# Nanobody designs against the Gnk2-homologous domain of Arabidopsis thaliana cysteine-rich receptor-like protein kinase 8

Target: FYLNHDCPNRTTYSSNSTYSTNLKTLLSSFASRNASYSTGFQNIRAGQTPDRVTGLFLCRGDLSPEVCSNCVAFSVNESLTRCPNQREAVFYYEECILRYSHKNF

Starting nanobody, numbered sequentially: QVQLQESGGGLVQAGGSLRLSCKASGITLRFYDVTWYRQAPGKERELVALILSKGRAMTVDSVKGRFTISRDNVQNTVYLEMNNLKPEDTAVYYCNADRIGSDDNYWGQGTQVTVSS

Predicted structure:
Amino acid sequence: FYLNHDCPNRTTYSSNSTYSTNLKTLLSSFASRNASYSTGFQNIRAGQTPDRVTGLFLCRGDLSPEVCSNCVAFSVNESLTRCPNQREAVFYYEECILRYSHKNF
Amino acid sequence: QVQLQESGGGLVQAGGSLRLSCKASGITLRFYDVTWYRQAPGKERELVALILSKGRAMTVDSVKGRFTISRDNVQNTVYLEMNNLKPEDTAVYYCNADRIGSDDNYWGQGTQVTVSS
Repeated sequence: FYLNHDCPNRTTYSSNSTYSTNLKTLLSSFASRNASYSTGFQNIRAGQTPDRVTGLFLCRGDLSPEVCSNCVAFSVNESLTRCPNQREAVFYYEECILRYSHKNF
Repeated sequence: QVQLQESGGGLVQAGGSLRLSCKASGITLRFYDVTWYRQAPGKERELVALILSKGRAMTVDSVKGRFTISRDNVQNTVYLEMNNLKPEDTAVYYCNADRIGSDDNYWGQGTQVTVSS
């Protein structure tokens, strides 16, 4: 259930950049992998400095892996449409949080 | 100069409790998302708990019901209250303060937590 998102325009990337490729790799990993939905948390990186993307998802601890995976997959799709060229974004849902940035966290 | 200082770590027996503090200077933590991470030897750093600047707190499933994250804006401090500690909780615990839309991303130096059986 969508609550809020934030993807500031302060830092952006070009659609055909290395950063863009790394972000898509990271987001695909969250949406298509069978890891971590049962634990409800994943914090990973894609790429190398200066084009590295750090991302995480965090699900509520009382959710089934199915509810967690549905929330994460939905938030990945929303980030691609709502935040197409921002280097950092956070999406807040009742069920999960999706966050990525060029900063290390 | 911005600093985050973790404290409250130490050696404790299994089943015991500790409260970690992440005290900030040079910034007002009220405006930051604060995350506790931990890193055990030979393992990757993992998120433990998060408290948003807007007040929402979440914990990972492995510590649900045992750890509580909270914020004291008067003391400019975020706490991690750890109860019913287990040997697998042994790690260096770090706090991170981040503010989206800025360059601000700060880390503390860590505090060691050791849980003996």

All structures and binding outcomes here were computed, not measured.

## Design 1: Met58Ile + Ser102Thr + Asp104Asn

In CDR2, Met58 lay against target Leu58, Cys59, Arg60 and Ile97. In CDR3, Ser102's backbone hydrogen-bonded to target Lys103, which Asp104 grazed. The replacements reduced predicted affinity, so the starting nanobody remained the incumbent. No reliable complex emerged; branched isoleucine may have lacked methionine's reach.

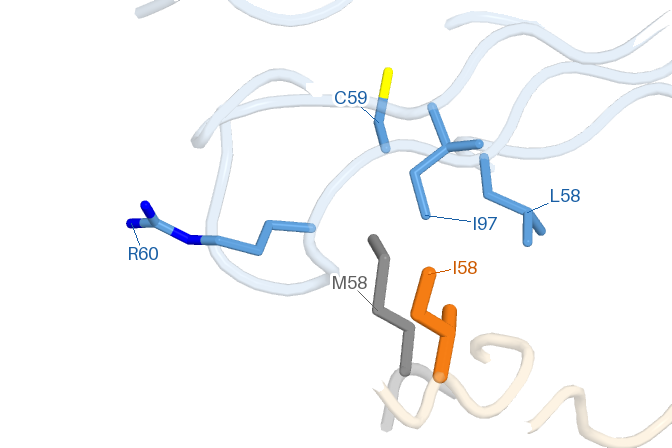
Met58Ile (old side chain gray, new orange) beside target Leu58, Cys59, Arg60 and Ile97 (blue). The close-ups each come from a single predicted structure, whose polar contacts are dashed; the text follows the consensus of the predictions, so the two can differ.

## Design 2: Arg56Tyr

Arg56, in CDR2, hydrogen-bonded to the backbone of target Tyr93 and Glu94. In this binder, Arg56Tyr reduced predicted binding and was dropped. Docking became uncertain, perhaps because this interface depended on arginine's bonds.

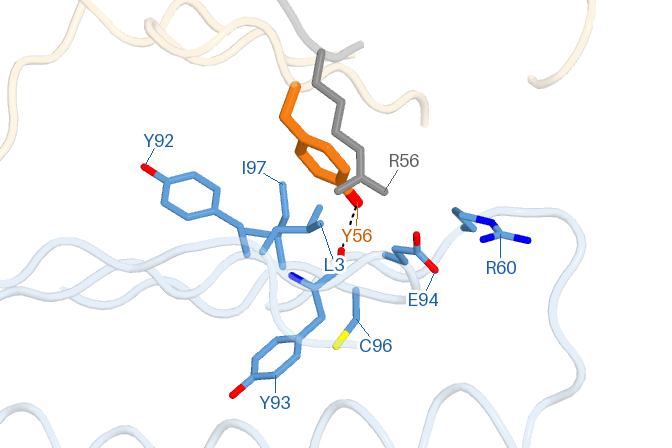
Arg56Tyr near target Tyr92, Tyr93 and Glu94.

## Design 3: Thr35Tyr + Asn96Ser + Asn105Ile

Thr35, in CDR1, skimmed target Arg99. In CDR3, Asn96 brushed target Asn104 and Phe105, and Asn105 rested on target Lys103. The variant's predicted affinity increased, making it the incumbent.

Tyr35 lay against target Arg99 and hydrogen-bonded to it, Ile105 covered target Lys103 and Phe105, and Ser96 made no lasting contact. Binder Ser102 gained a hydrogen bond to target Lys103. Tyrosine's reach and isoleucine's nonpolar surface could both have helped.

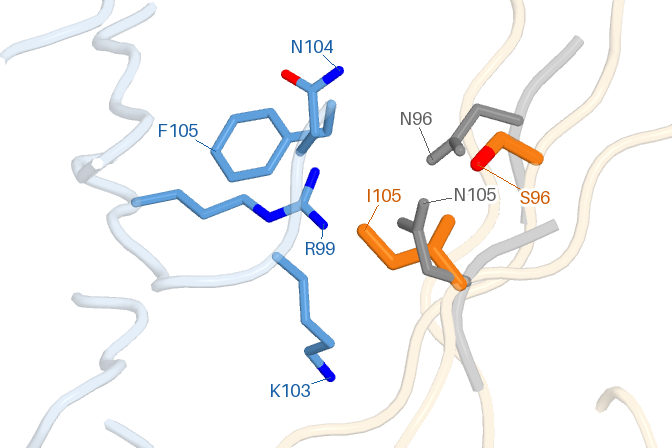
Asn105Ile and Asn96Ser near target Lys103, Asn104 and Phe105.

## Design 4: Asp98Glu + Gly101Asp + Asp103Ser

In CDR3, Asp98 formed salt bridges with target Arg99 and Lys103, close to the like-charged target Glu88. Gly101's backbone bonded to target Arg10 and Glu88, while Asp103 grazed target Lys103.

The variant behaved as a severely compromised binder in the prediction and was discarded. Its placement was unreliable. A longer acid at 98 and a new one at 101 may have pressed negative charge toward target Glu88.

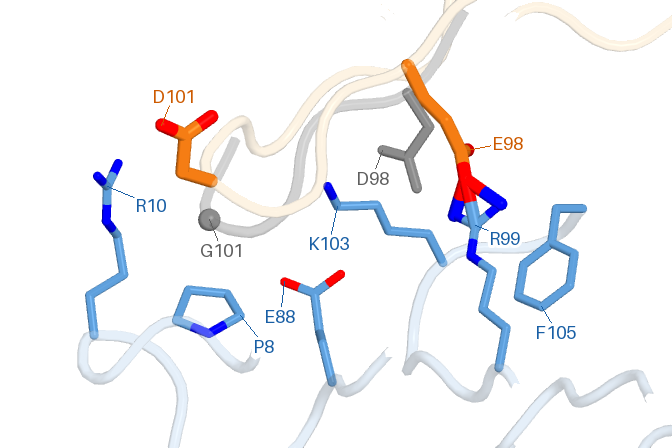
Asp98Glu and Gly101Asp near target Glu88, Arg99 and Lys103.

## Design 5: Leu52Trp + Lys54Thr + Asp103Glu

In CDR2, Leu52 sat against target Tyr92 and Lys54 skimmed target Asn4; Asp103 lightly touched target Lys103. The replacements were roughly neutral for predicted affinity and were not kept.

Trp52 spread across target Leu3, Tyr92 and Ile97, Thr54 had no steady partner, and Glu103 stayed peripheral. Binder Asp33 and Trp107 gained contacts, but Gly101 lost its bond to target Arg10, so gains and losses may have cancelled.

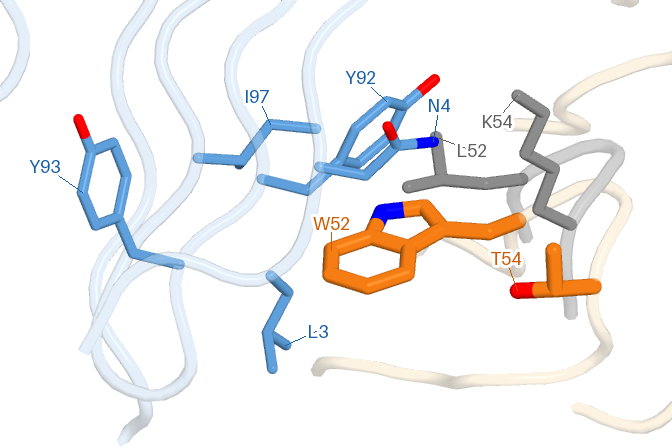
Leu52Trp and Lys54Thr near target Leu3, Asn4, Tyr92 and Ile97.

## Design 6: Asp98Lys

Asp98 paired with target Arg99 and Lys103 while lying near target Glu88. In this binder, Asp98Lys sharply reduced predicted binding, and aspartate stayed. No dependable complex formed. Reversing the charge probably turned the salt bridges into repulsion, outweighing any attraction to target Glu88.

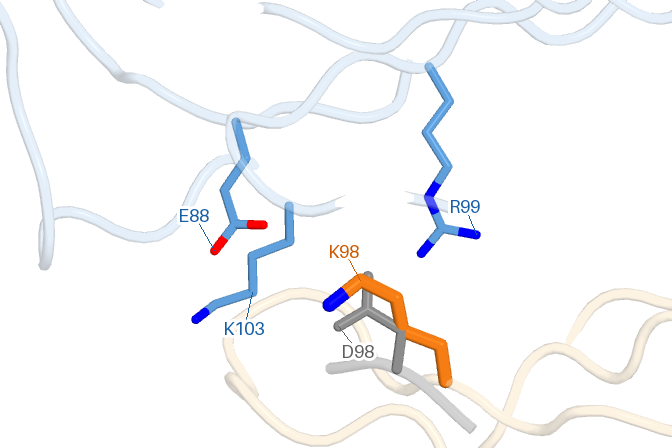
Asp98Lys among target Glu88, Arg99 and Lys103.

## Design 7: Tyr35Thr + Ile100Ser + Ile105Asp

Tyr35 held target Arg99, and Ile105 covered target Lys103 and Phe105. Ile100, in CDR3, nestled among target Asp6, Cys7, Pro8, Glu88, Ala89 and Val90. The variant's predicted affinity decreased greatly, and it was dropped. It could not be docked reliably, plausibly because small polar side chains removed so much packing surface.

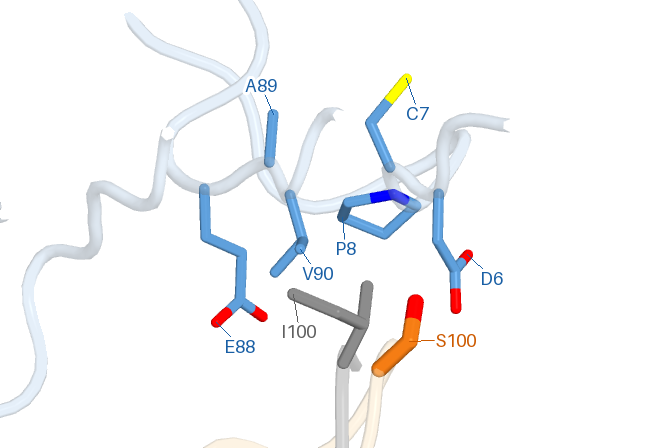
Ile100Ser, overlaid on the incumbent's pose, near target Pro8, Ala89 and Val90.

## Design 8: Asp33His + Thr59Leu + Ile100Leu

Asp33, in CDR1, brushed target Val90; Thr59, in CDR2, had no steady partner; Ile100 filled the patch around target Pro8 and Val90. The variant behaved as an improved binder in the prediction and became the incumbent.

His33 hydrogen-bonded to target Asp6, Leu59 grazed target Leu58, and Leu100 kept isoleucine's contacts except target Cys7. Binder Ser102 lost its added bond to target Lys103. Exchanging an acid for a hydrogen-bond donor near target Asp6 may have helped, though this was not tested alone.

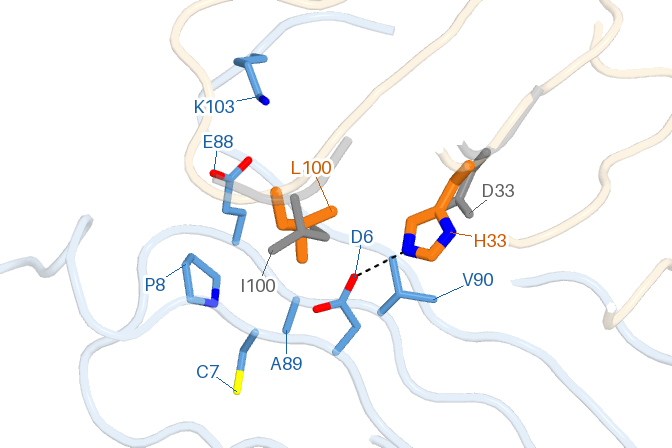
Ile100Leu and Asp33His near target Asp6, Pro8 and Val90.

## Design 9: Leu50Phe + Leu52Gln + Asp104Ser

In CDR2, Leu50 met target Ile97, and Leu52 met target Val90 and Tyr92. Asp104 skimmed target Lys103. The replacements greatly reduced predicted affinity and were discarded.

Phe50 added target Tyr92, Gln52 exchanged target Val90 for a hydrogen bond to target Asn4, and Ser104 remained marginal. Binder Arg56 lost its bond to target Glu94, and framework Lys64 approached the like-charged target Arg60. Extra bulk and polarity may have shifted CDR2.

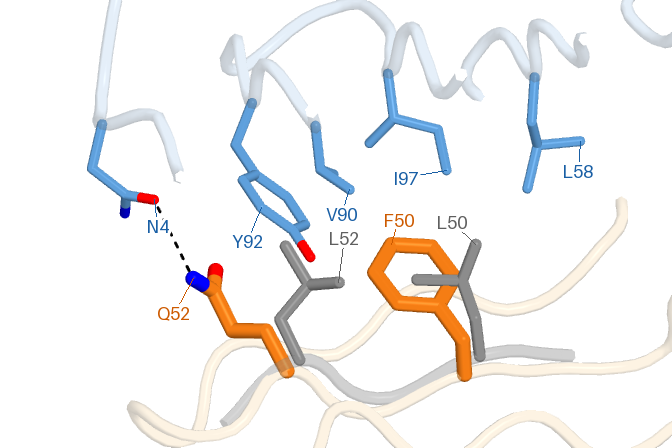
Leu52Gln and Leu50Phe near target Asn4, Val90, Tyr92 and Ile97.

## Design 10: Arg99Ser + Leu100Ser + Ser102Ala

Binder Arg99 and Ser102 bonded to target Lys103 through their backbones, and Leu100 occupied the patch around target Pro8. In this binder, the replacements markedly reduced predicted binding and were dropped. The pose was uncertain. Backbone bonds can survive side-chain changes, making the loss of leucine's packing the likelier cause.

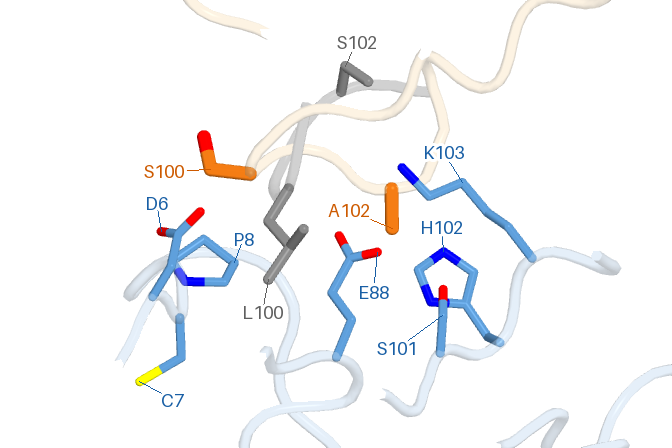
Leu100Ser and Ser102Ala, overlaid on the incumbent's pose, near target Pro8, Glu88 and Lys103.

## Design 11: Leu50Phe + Asp98Glu + Asp103Asn

Leu50 contacted target Ile97, Asp98 bridged target Arg99 and Lys103, and Asp103 brushed that lysine. The variant's predicted affinity decreased steeply, leaving the incumbent in place. No trustworthy complex emerged. Phe50 and Glu98 had each appeared in an earlier loss, so either might have been too large.

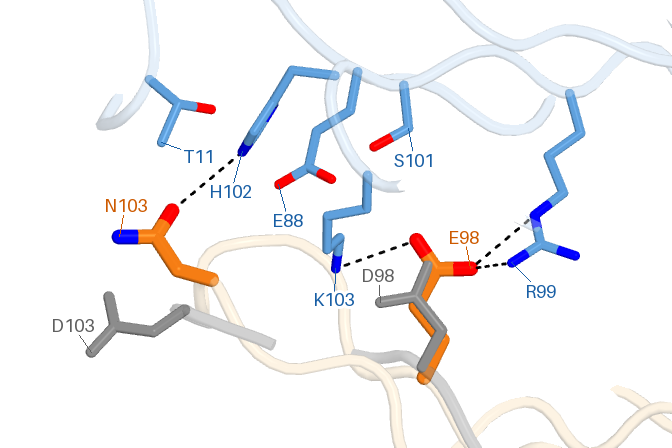
Asp98Glu and Asp103Asn near target Glu88, Arg99 and Lys103.

## Design 12: His33Asn + Tyr35Trp + Leu52Met

His33 bonded to target Asp6, Tyr35 bonded to and lay against target Arg99, and Leu52 touched target Val90 and Tyr92. The variant behaved as a much poorer binder in the prediction and was discarded.

Asn33 lost steady contact, Trp35 met target Arg99 without bonding, and Met52 retained only target Tyr92. Binder Met58 also left target Cys96. The missing CDR1 hydrogen bonds probably contributed.

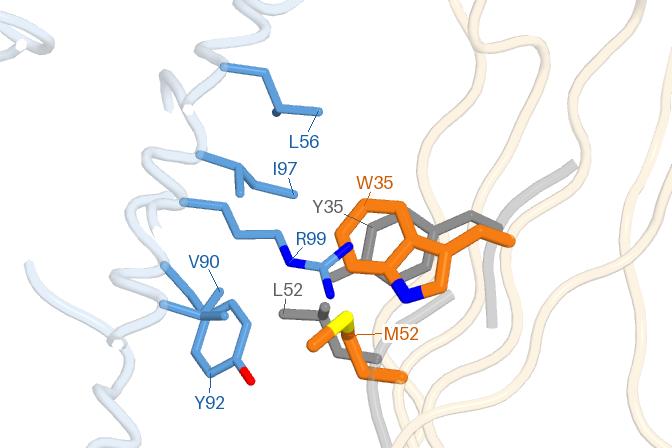
Tyr35Trp and Leu52Met near target Val90, Tyr92 and Arg99.

## Design 13: Arg56Tyr

Arg56 now rested on target Tyr92 and Glu94 and bonded to the backbone of target Tyr93 and Glu94. The Arg56Tyr replacement enhanced predicted affinity, giving a new incumbent.

Tyr56 lay against target Tyr92, Tyr93 and Ile97 and hydrogen-bonded to the backbone of target Tyr93 and Cys96. Binder Leu52 moved from target Val90 to Ile97, and Met58 from target Ile97 to Arg60. The same replacement had lost in design 2; perhaps the changes kept since then steadied the interface enough for the ring to settle.

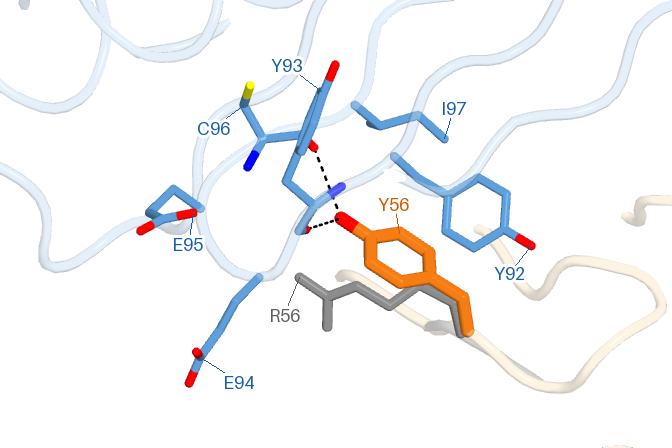
Arg56Tyr near target Tyr92, Tyr93, Cys96 and Ile97.

## Design 14: Tyr56Phe + Leu100Arg + Gly101Tyr

Tyr56 bonded to the backbone of target Tyr93 and Cys96, Leu100 sat by target Pro8 and Val90, and Gly101's backbone bonded to target Glu88. The replacements strongly reduced this binder's predicted binding and were dropped. Docking was unreliable; removing the hydroxyl or crowding CDR3 could each explain it.

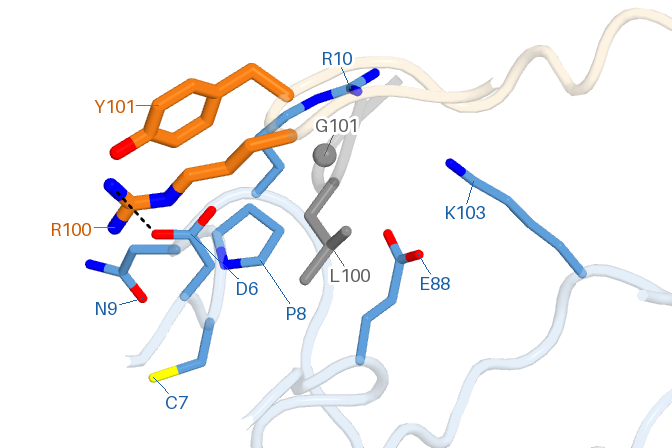
Leu100Arg and Gly101Tyr near target Asp6, Pro8 and Glu88.

## Design 15: His33Phe + Tyr56Ile + Leu100Ser

His33 engaged target Asp6, Tyr56 the region around target Tyr93, and Leu100 the patch around target Pro8. The variant's predicted affinity decreased substantially, and it was discarded.

Phe33 touched target Val90 instead, and Ile56 kept only target Tyr92. Ser100 bonded to target Asp6 and touched Pro8 but lost target Glu88, Ala89 and Val90. That new bond apparently could not offset the lost bonds and packing.

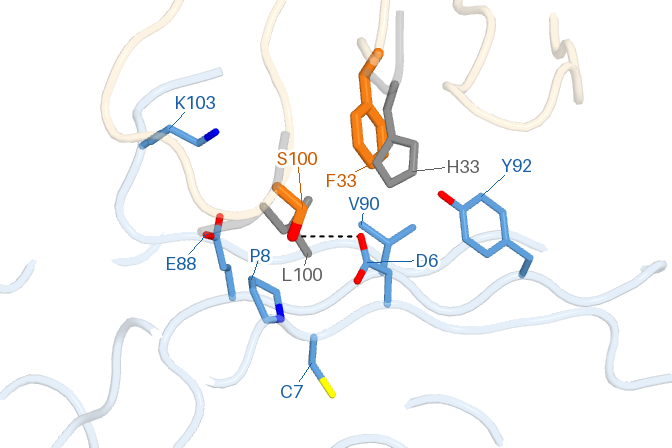
Leu100Ser and His33Phe near target Asp6, Pro8 and Val90.

## Design 16: Tyr35Met + Tyr56Pro + Met58Phe

Tyr35 bonded to target Arg99, Tyr56 bonded to the target backbone, and Met58 spanned target Leu58, Cys59, Arg60 and Cys96. The variant behaved as a heavily compromised binder in the prediction and was dropped.

Met35 still touched target Arg99, Pro56 reached only target Tyr92, and Phe58 lay on target Leu58, Cys96 and Ile97. Both tyrosines' hydrogen bonds were gone, a likely part of the loss.

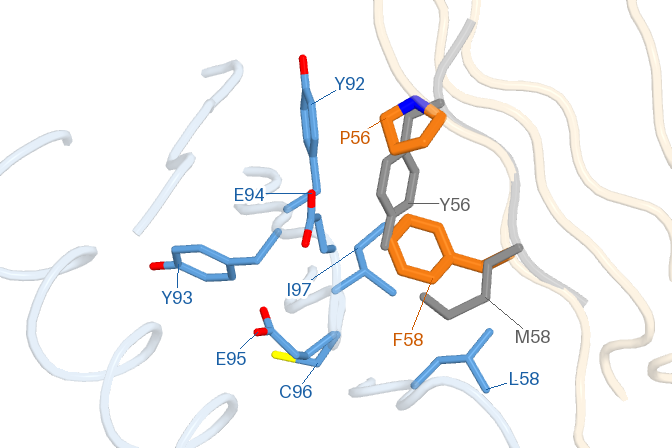
Met58Phe and Tyr56Pro near target Leu58, Tyr92, Cys96 and Ile97.

## Design 17: Tyr56Trp

Tyr56 combined ring contacts around target Tyr92 with bonds to the backbone of target Tyr93 and Cys96. The Tyr56Trp replacement greatly reduced predicted affinity, and tyrosine stayed. Trp56 touched target Leu3, Tyr92 and Ile97 but made neither bond. An aromatic ring alone seemed insufficient, pointing to tyrosine's hydroxyl and fit.

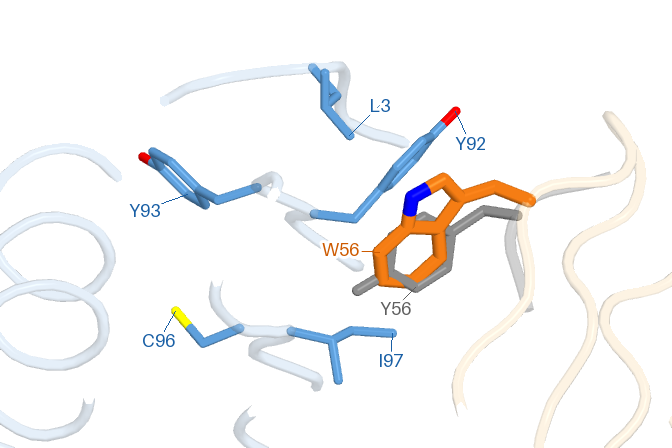
Tyr56Trp near target Leu3, Tyr92, Tyr93, Cys96 and Ile97.

## Design 18: Ser102Trp

Ser102 bonded to target Lys103 through its backbone. In this binder, Ser102Trp left predicted binding about the same and was not kept. Trp102 preserved the bond and leaned on target Arg10, while binder Asp103 gained a backbone bond to target Lys103. The side chain probably sat at the rim, where bulk mattered little.

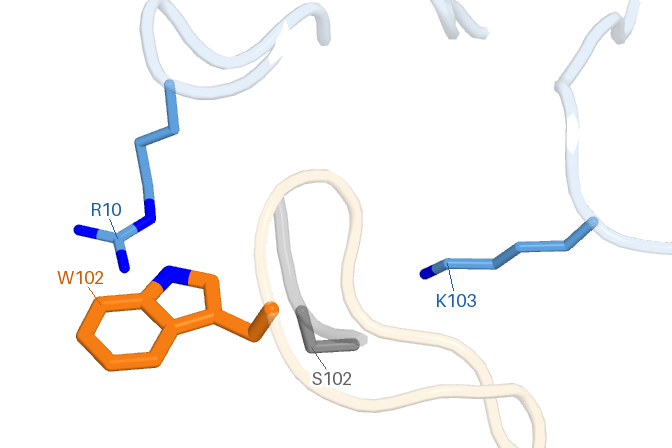
Ser102Trp near target Arg10 and Lys103.

## The best design and what the target wanted

Design 13 was best overall, with a confidently modelled interface and far better predicted binding than the start. It carried Asp33His + Thr35Tyr + Arg56Tyr + Thr59Leu + Asn96Ser + Ile100Leu + Asn105Ile.

Final sequence: QVQLQESGGGLVQAGGSLRLSCKASGITLRFYHVYWYRQAPGKERELVALILSKGYAMLVDSVKGRFTISRDNVQNTVYLEMNNLKPEDTAVYYCSADRLGSDDIYWGQGTQVTVSS

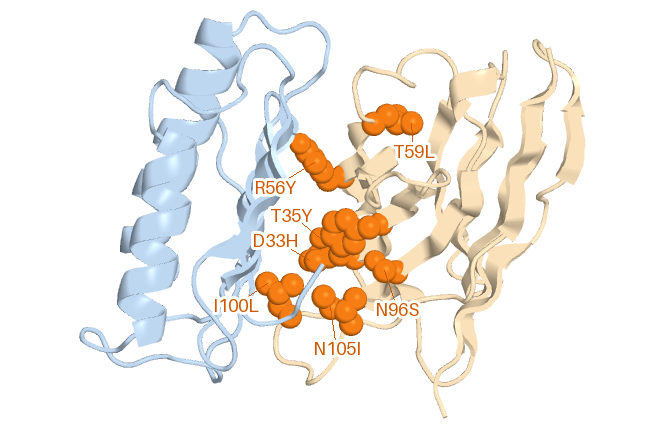
The final complex, with the target pale blue, the binder pale orange and changed side chains as orange spheres.

Single replacements gave the clearest lessons. The predictions favored aspartate at binder position 98, between target Arg99 and Lys103, and tyrosine at 56, bonding to the backbone of target Tyr93 and Cys96, though only after other changes were in place.

Grouped replacements suggested histidine at binder position 33 for target Asp6, tyrosine at 35 for target Arg99, and flexible methionine at 58 against target Leu58. They also favored aliphatic side chains at 100, by target Pro8 and Val90, and at 105, by target Lys103 and Phe105. Positions 52 and 102 appeared to tolerate tryptophan without benefit.

The predictions disfavored lysine at 98 and tryptophan at 56. Less certainly, they argued against glutamate at 98, phenylalanine at 50, polar residues at 100, replacing Gly101, and giving up either tyrosine's hydrogen bonds for packing alone.